User: The target is an N-acetyltransferase domain-containing protein.

Target sequence: MELRRPRLADKKAVLDMMTEFEKFQSPHDGGFWDTENFVYEDWLESNQEQEMGINLPEGWVPAIQLVAFSEKGQAVGFLNLRLRLSNFLLEEGGHIGYSIRPSERGKGYAKETLRQGLQVAKEKNIKKALVTCSVNNPASRAVILANGGIFEDARNGVERYWIEVANE

Starting minibinder: VTLRELYNAQKKLFLIKNRFKKFLRRAKKSGKKDTPKVKKVERRFKRRLRRLEQRYERLKEALNQQSKV

The predicted pose of the binder on its target:
Amino acid sequence: MELRRPRLADKKAVLDMMTEFEKFQSPHDGGFWDTENFVYEDWLESNQEQEMGINLPEGWVPAIQLVAFSEKGQAVGFLNLRLRLSNFLLEEGGHIGYSIRPSERGKGYAKETLRQGLQVAKEKNIKKALVTCSVNNPASRAVILANGGIFEDARNGVERYWIEVANE
Amino acid sequence: VTLRELYNAQKKLFLIKNRFKKFLRRAKKSGKKDTPKVKKVERRFKRRLRRLEQRYERLKEALNQQSKV
Repeated sequence: MELRRPRLADKKAVLDMMTEFEKFQSPHDGGFWDTENFVYEDWLESNQEQEMGINLPEGWVPAIQLVAFSEKGQAVGFLNLRLRLSNFLLEEGGHIGYSIRPSERGKGYAKETLRQGLQVAKEKNIKKALVTCSVNNPASRAVILANGGIFEDARNGVERYWIEVANE
Repeated sequence: VTLRELYNAQKKLFLIKNRFKKFLRRAKKSGKKDTPKVKKVERRFKRRLRRLEQRYERLKEALNQQSKV
């Protein structure tokens, strides 16, 4: 599995994943799209703007949009890495949002996606990453704990964990 | 009203604003800016953005009032 920035050549693979999330009406995190009148090339441009911190709403922070690809080249998940913590991100959103496409769940991709996302966070000088899950989401909790999450508290039904990334 | 609801409303508003901006850029480049088809899509974007802006502002005001307690 490779977690990386999506490219123009990845259009089919990423669109297939987006279509699957929509077909299953699956909640998703770590992705940033709307299906109505979607244009892949515009999404790539917006990802670059997001990473540069330009054309963002007031109070938003720069973030890196990543996609997890299997060894077969299938897009299996999204990860969004926020480079700083706004008020909402400190309370609930965290540094990292991620999700795995429904058909590829239960295969260890979530754990590996978070692991690789933490390496990108380390490269961006984030020494301690905040990662969160709903109190009602034991699968996400397990993934965070498997990546070394240390529980801090719960706020508004969201459990907040810190992961030391500088120790690797 | 929760911080997550406000965040999601702002996210949706931003997403649709950005798509509208890029739609208009393409329509201008193709020379089709004033066609009935493009004007119809433009009106749909404007209606949707008006609703999303109103929702975001209502949620922001409601959350601000809750912080006074």

Expert: All the structures and outcomes here are computed predictions, and real binding may differ.

User: Would K11G with R26Y, both in the binder's first helix, help or hurt the interaction?

Expert: Hurt, by prediction. K11 lies against the target's F32 and W60, while glycine only grazes P57 and W60. R26 touches the target's V39 and forms a salt bridge with D42, whereas tyrosine finds no lasting partner. Either replacement could be responsible. The starting sequence remains the working design.

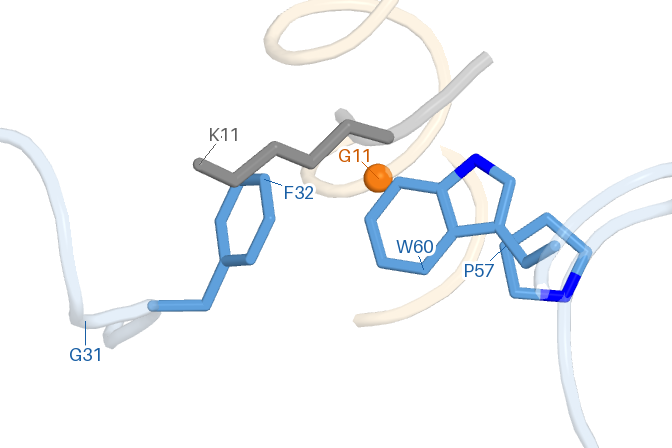
K11G near the target's F32, P57 and W60, with the old side chain in gray, the new in orange and target residues in blue. Each close-up shows one of several predicted models, with close polar atoms joined by dashes; some don't hold up in repeat predictions, and the text doesn't count them.

User: Is the F14I variant predicted to be the better binder?

Expert: No, it is predicted to be far worse. F14, in the first helix, nestles against the target's F32, N55, L56 and P57. With isoleucine, the binder cannot be placed reliably at all. A shorter, branched side chain probably cannot cover this patch as a flat ring does.

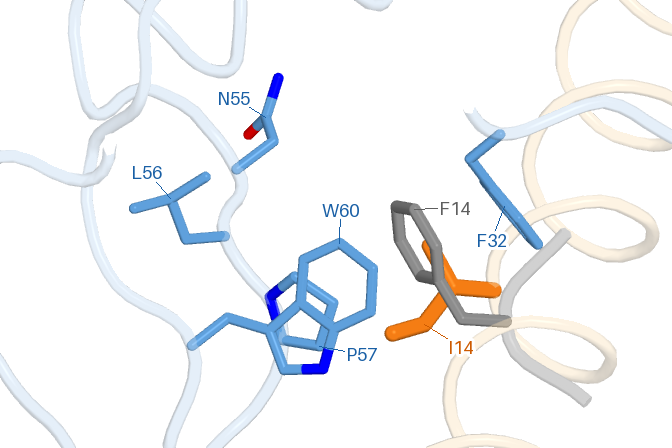
F14I with the target's F32, N55, L56, P57 and W60.

User: So if I introduce K11E, does predicted binding go down?

Expert: No, it holds about steady, and the working design stays as it is. Glutamate rests on the target's F32 and W60 just as lysine does. Since reversing the charge costs so little, these rings probably rely on the side chain's carbon stem.

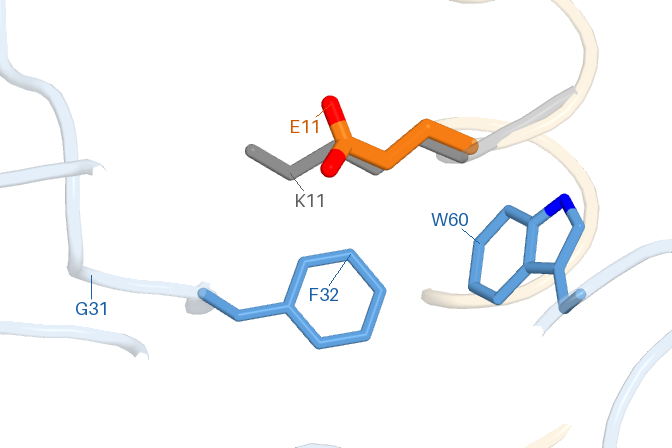
K11E beside the target's G31, F32 and W60.

User: Would I16R help or hurt?

Expert: Neither, really, in the prediction, so it is not kept. I16, in the first helix, touches the target's D34, and arginine forms salt bridges with both D34 and E36. However, the binder's K12 loses its bridge to D34, and F14 leaves the target's N55 and L56 while gaining W60. The gains and losses may cancel.

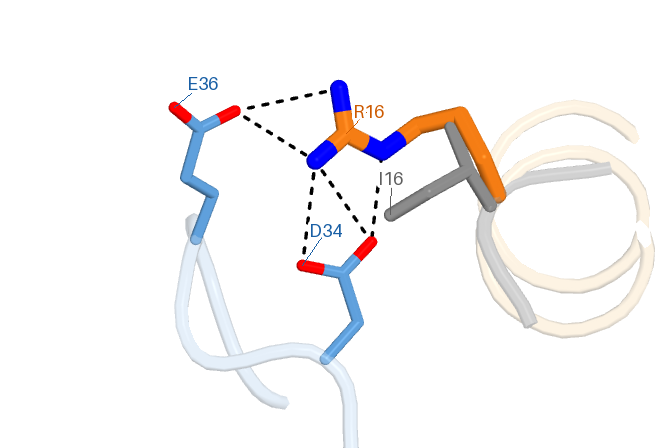
I16R next to the target's D34 and E36.

User: Is R26K expected to bind better?

Expert: No, worse. Lysine keeps the positive charge but holds neither V39 nor D42 on the target, and the binder's N18 loses its hydrogen bond to the target's S46. Arginine's longer reach and broad, hydrogen-bonding tip seem to matter beyond charge alone.

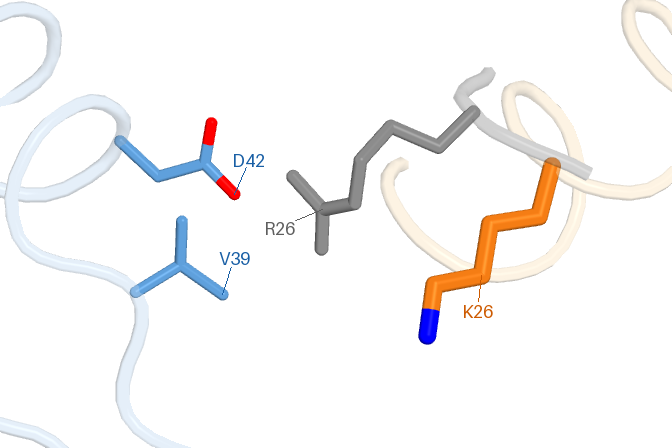
R26K with the target's V39 and D42.

User: If I make R4H, does modelled binding go down?

Expert: Yes, it drops. R4, near the start of the first helix, leans on the target's F88 and pairs with E92. Histidine retains the F88 contact but loses the salt bridge, probably because it is shorter and mostly uncharged.

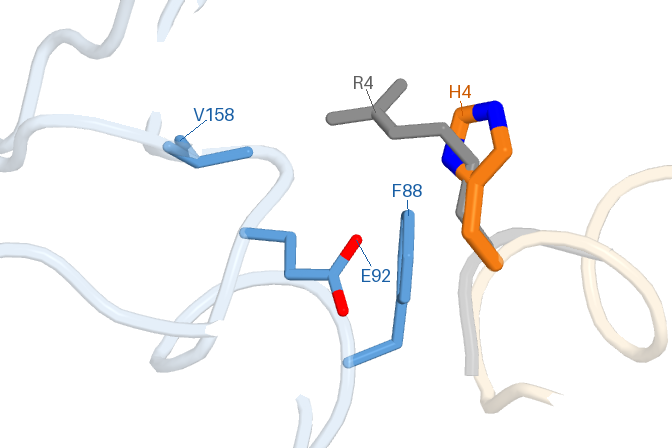
R4H near the target's F88, E92 and V158.

User: Would R26H help or hurt the interaction?

Expert: It is predicted to hurt. Histidine keeps neither of arginine's contacts with the target's V39 and D42, and the binder shifts position. Its R19 gains a salt bridge to the target's E36, but its K12 and F14 lose contacts. Histidine appears too short to anchor this part of the helix.

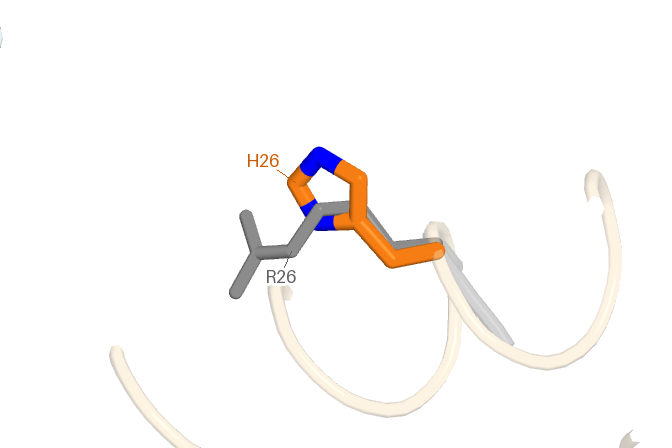
R26H, with the old binder laid onto the new pose and no target residue close enough to draw.

User: Is the R26E variant predicted to be an improvement?

Expert: No, it comes out worse. The contacts with the target's V39 and D42 disappear, and a negative charge now sits near an acidic surface. Repulsion may contribute, but lysine and histidine also fall short, so the common cause is probably losing arginine's hold on D42.

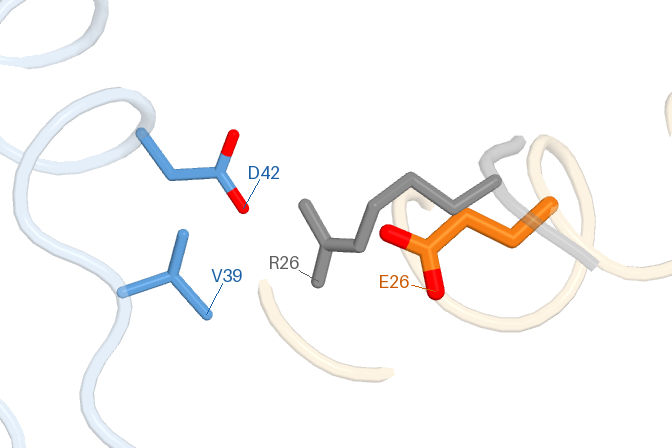
R26E with the target's V39 and D42.

User: And if I combine F14M with R48K, does predicted binding go down?

Expert: Yes, it falls. Methionine keeps the target's F32 and P57 and adds W60, but gives up N55 and L56. In the binder's second helix, R48 bridges to the target's D34 and E36, while lysine makes no stable contact. The two effects cannot be separated here.

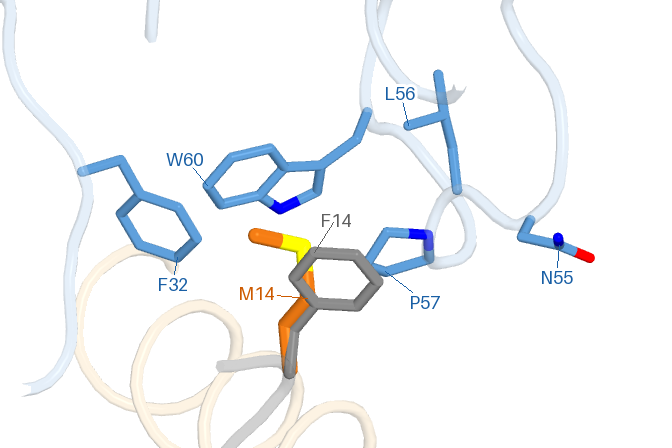
F14M among the target's F32, N55, L56, P57 and W60.

User: Would K11R help or hurt?

Expert: It is predicted to help, and it becomes the working design. Arginine meets the same target residues as lysine, F32 and W60. Elsewhere, the binder's R44 gains contact with the target's E36, while F14 and L15 lose F32. Arginine's flat tip may suit the aromatic rings, though the contacts alone do not explain the gain.

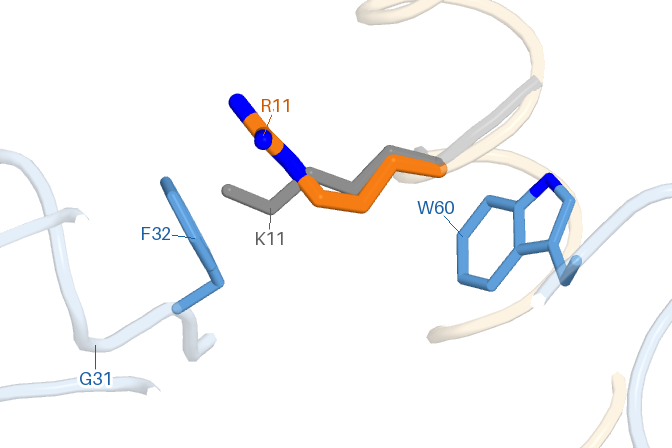
K11R beside the target's G31, F32 and W60.

User: Is R4L predicted to be the better binder?

Expert: No, far worse, with no reliable placement on the target. In the working design, R4 touches the target's F88, pairs with E92 and hydrogen-bonds to the backbone of N156. Leucine can make neither polar interaction. Together with R4H, this suggests that the site needs a long, positive side chain.

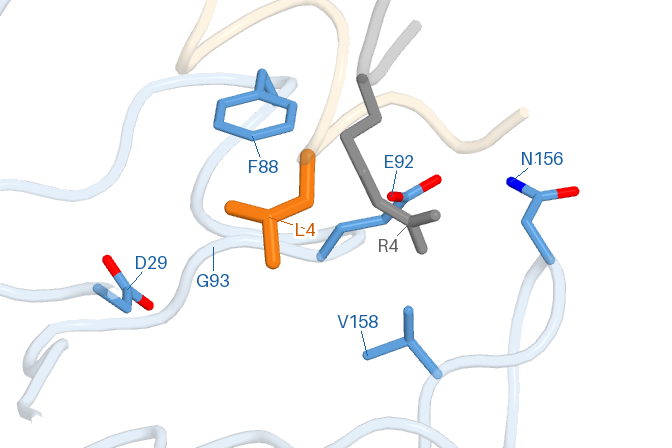
R4L near the target's F88, E92, N156 and V158.

User: So if I introduce F14Y, does expected binding go down?

Expert: No, it stays about level, and the working design keeps phenylalanine. Tyrosine preserves contact with the target's L56 and P57 and trades N55 for W60, although the binder's N18 and R19 lose hydrogen bonds. The ring seems to be what counts, with no net benefit from the hydroxyl.

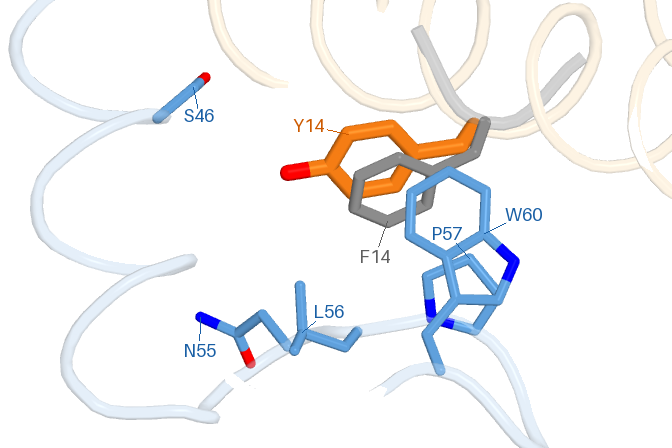
F14Y with the target's S46, N55, L56, P57 and W60.

User: Would F14I together with R25K help or hurt?

Expert: Hurt badly, according to the prediction. F14 normally rests on the target's N55, L56 and P57, and R25, further along the same helix, pairs with E45. This variant has no dependable bound arrangement. F14I has that effect alone in the starting design, so little can be inferred about R25K.

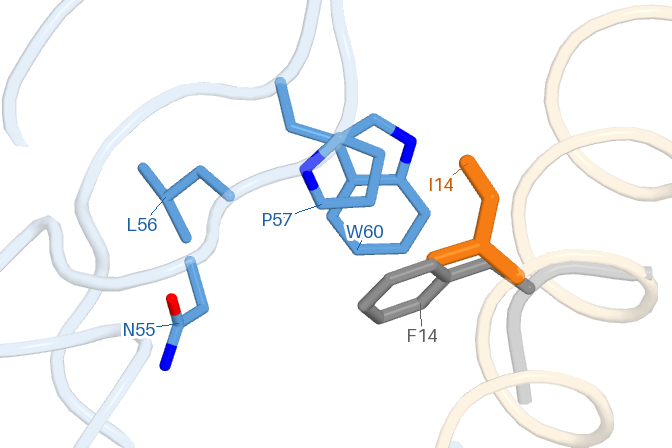
F14I beside the target's N55, L56, P57 and W60.

User: Is the K22F variant predicted to bind better?

Expert: Yes, and it is the new working design, alongside K11R. K22, in the first helix, lies against the target's D42 and E45 and bridges to E49. Phenylalanine gives up the bridge but keeps the other contacts, and the binder's F14 moves from N55 and L56 toward the target's F32 and Q50. Even on an acidic helix, a broad ring may cover the side chains' carbon portions better than a flexible lysine.

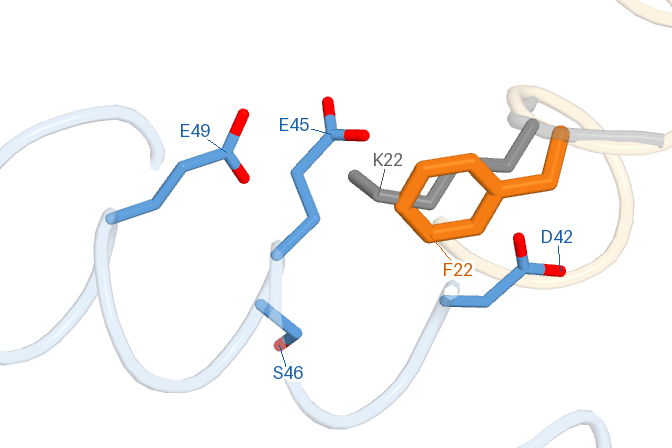
K22F against the target's D42, E45, S46 and E49.

User: If I make L3Y, does predicted binding go down?

Expert: Yes, it drops. At the start of the first helix, both leucine and tyrosine touch the target's N87, F88 and E91. The contacts do not account for the decline, though the larger ring may fit less comfortably.

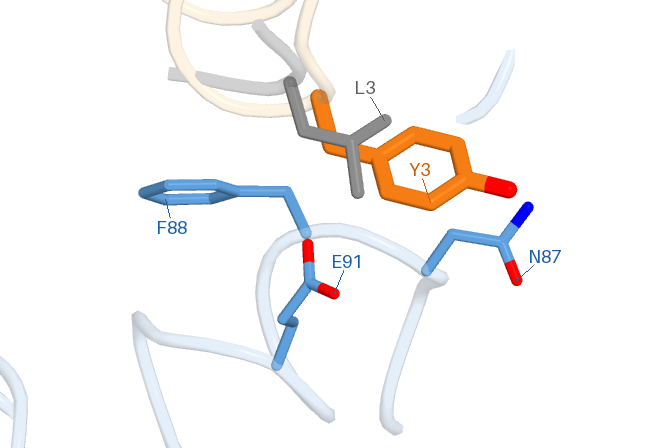
L3Y with the target's N87, F88 and E91.

User: Would L15H help or hurt?

Expert: It is expected to hurt. L15, in the first helix, sits against the target's F32 and D34. Histidine keeps both and adds W33, but the binder's Y56 loses a hydrogen bond to the target's E58. A polar ring probably suits this partly aromatic loop less well than leucine, despite touching more of it.

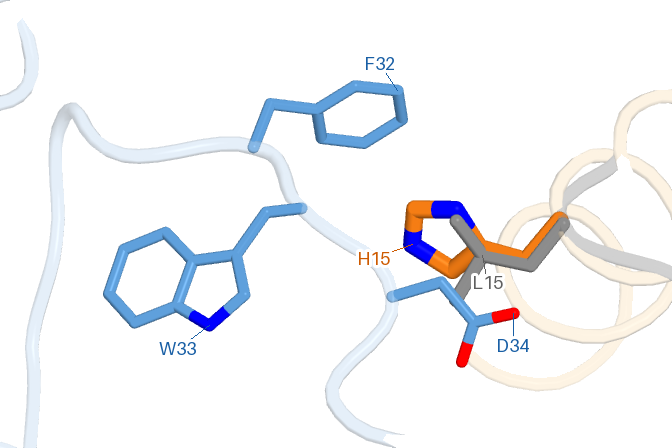
L15H beside the target's F32, W33 and D34.

User: Is L15V predicted to be the better binder?

Expert: No, it is predicted to be much worse. Valine touches the target's D34 but no longer reaches F32, and the binder's L3 and R4 lose contacts around the target's F88 and E92. Position 15 seems to need length as well as hydrophobicity. Valine is also less at home in a helix.

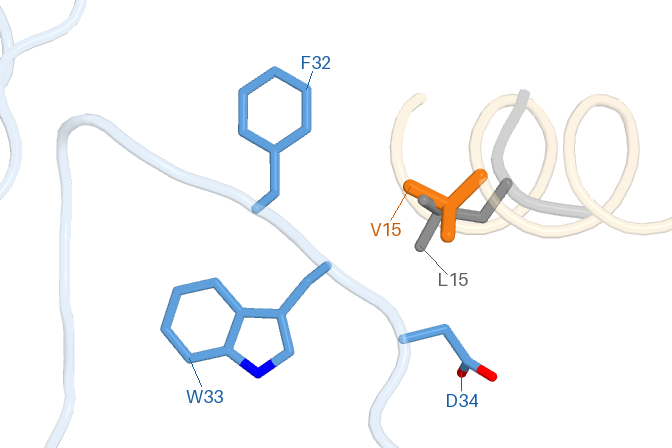
L15V beside the target's F32, W33 and D34.

User: So if I introduce R19Q and K21R, does modelled binding go down?

Expert: No, it goes up, and both first-helix replacements join the working design. R19 bridges to the target's D34 and E36 and touches N37, whereas glutamine hydrogen-bonds to the backbone of D34 and E36. R21 keeps K21's salt bridge with the target's E49. The binder's K12 also regains its bridge to D34, so glutamine may ease the crowding of positive charges there. Neither replacement can be credited alone.

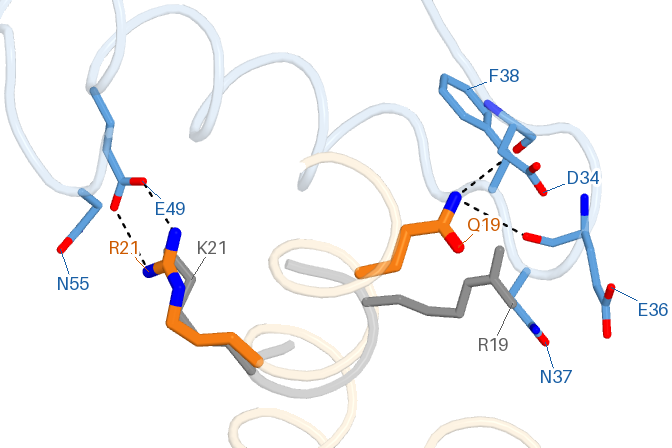
R19Q and K21R with the target's D34, E36, N37, F38 and E49.

User: Which design is best overall, and what does this target want?

Expert: The best carries K11R, R19Q, K21R and K22F. It is predicted to bind far better than the start, with a confidently modelled interface.

Final sequence: VTLRELYNAQRKLFLIKNQFRFFLRRAKKSGKKDTPKVKKVERRFKRRLRRLEQRYERLKEALNQQSKV

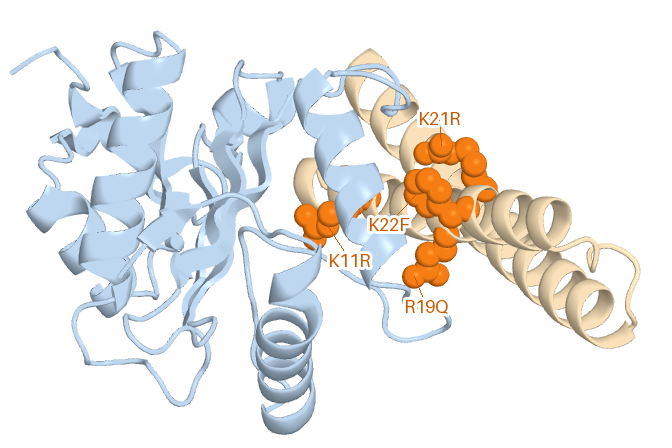
The final complex, with the target in pale blue, the binder in pale orange and side chains that differ from the start as orange spheres.

The predictions favor a first helix with arginine anchors at 4 and 26, facing the target's E92 and D42. Between them, they favor an aromatic ring at 14 against the target's L56 and P57, leucine at 15 against F32, and arginine at 11 across F32 and W60. Leucine is preferred to tyrosine at 3, and phenylalanine to lysine at 22.

Glutamine at 19 and arginine at 21 are favored as a pair. The binder's K12, R44 and R48 also meet the target's acidic D34 and E36 loop, though none is tested alone.

The predictions argue against replacing either arginine anchor, putting isoleucine at 14, or putting valine or histidine at 15. They also give no reason to add positive charge indiscriminately, since on this acidic target the shape and reach of a side chain appear to matter as much as its charge.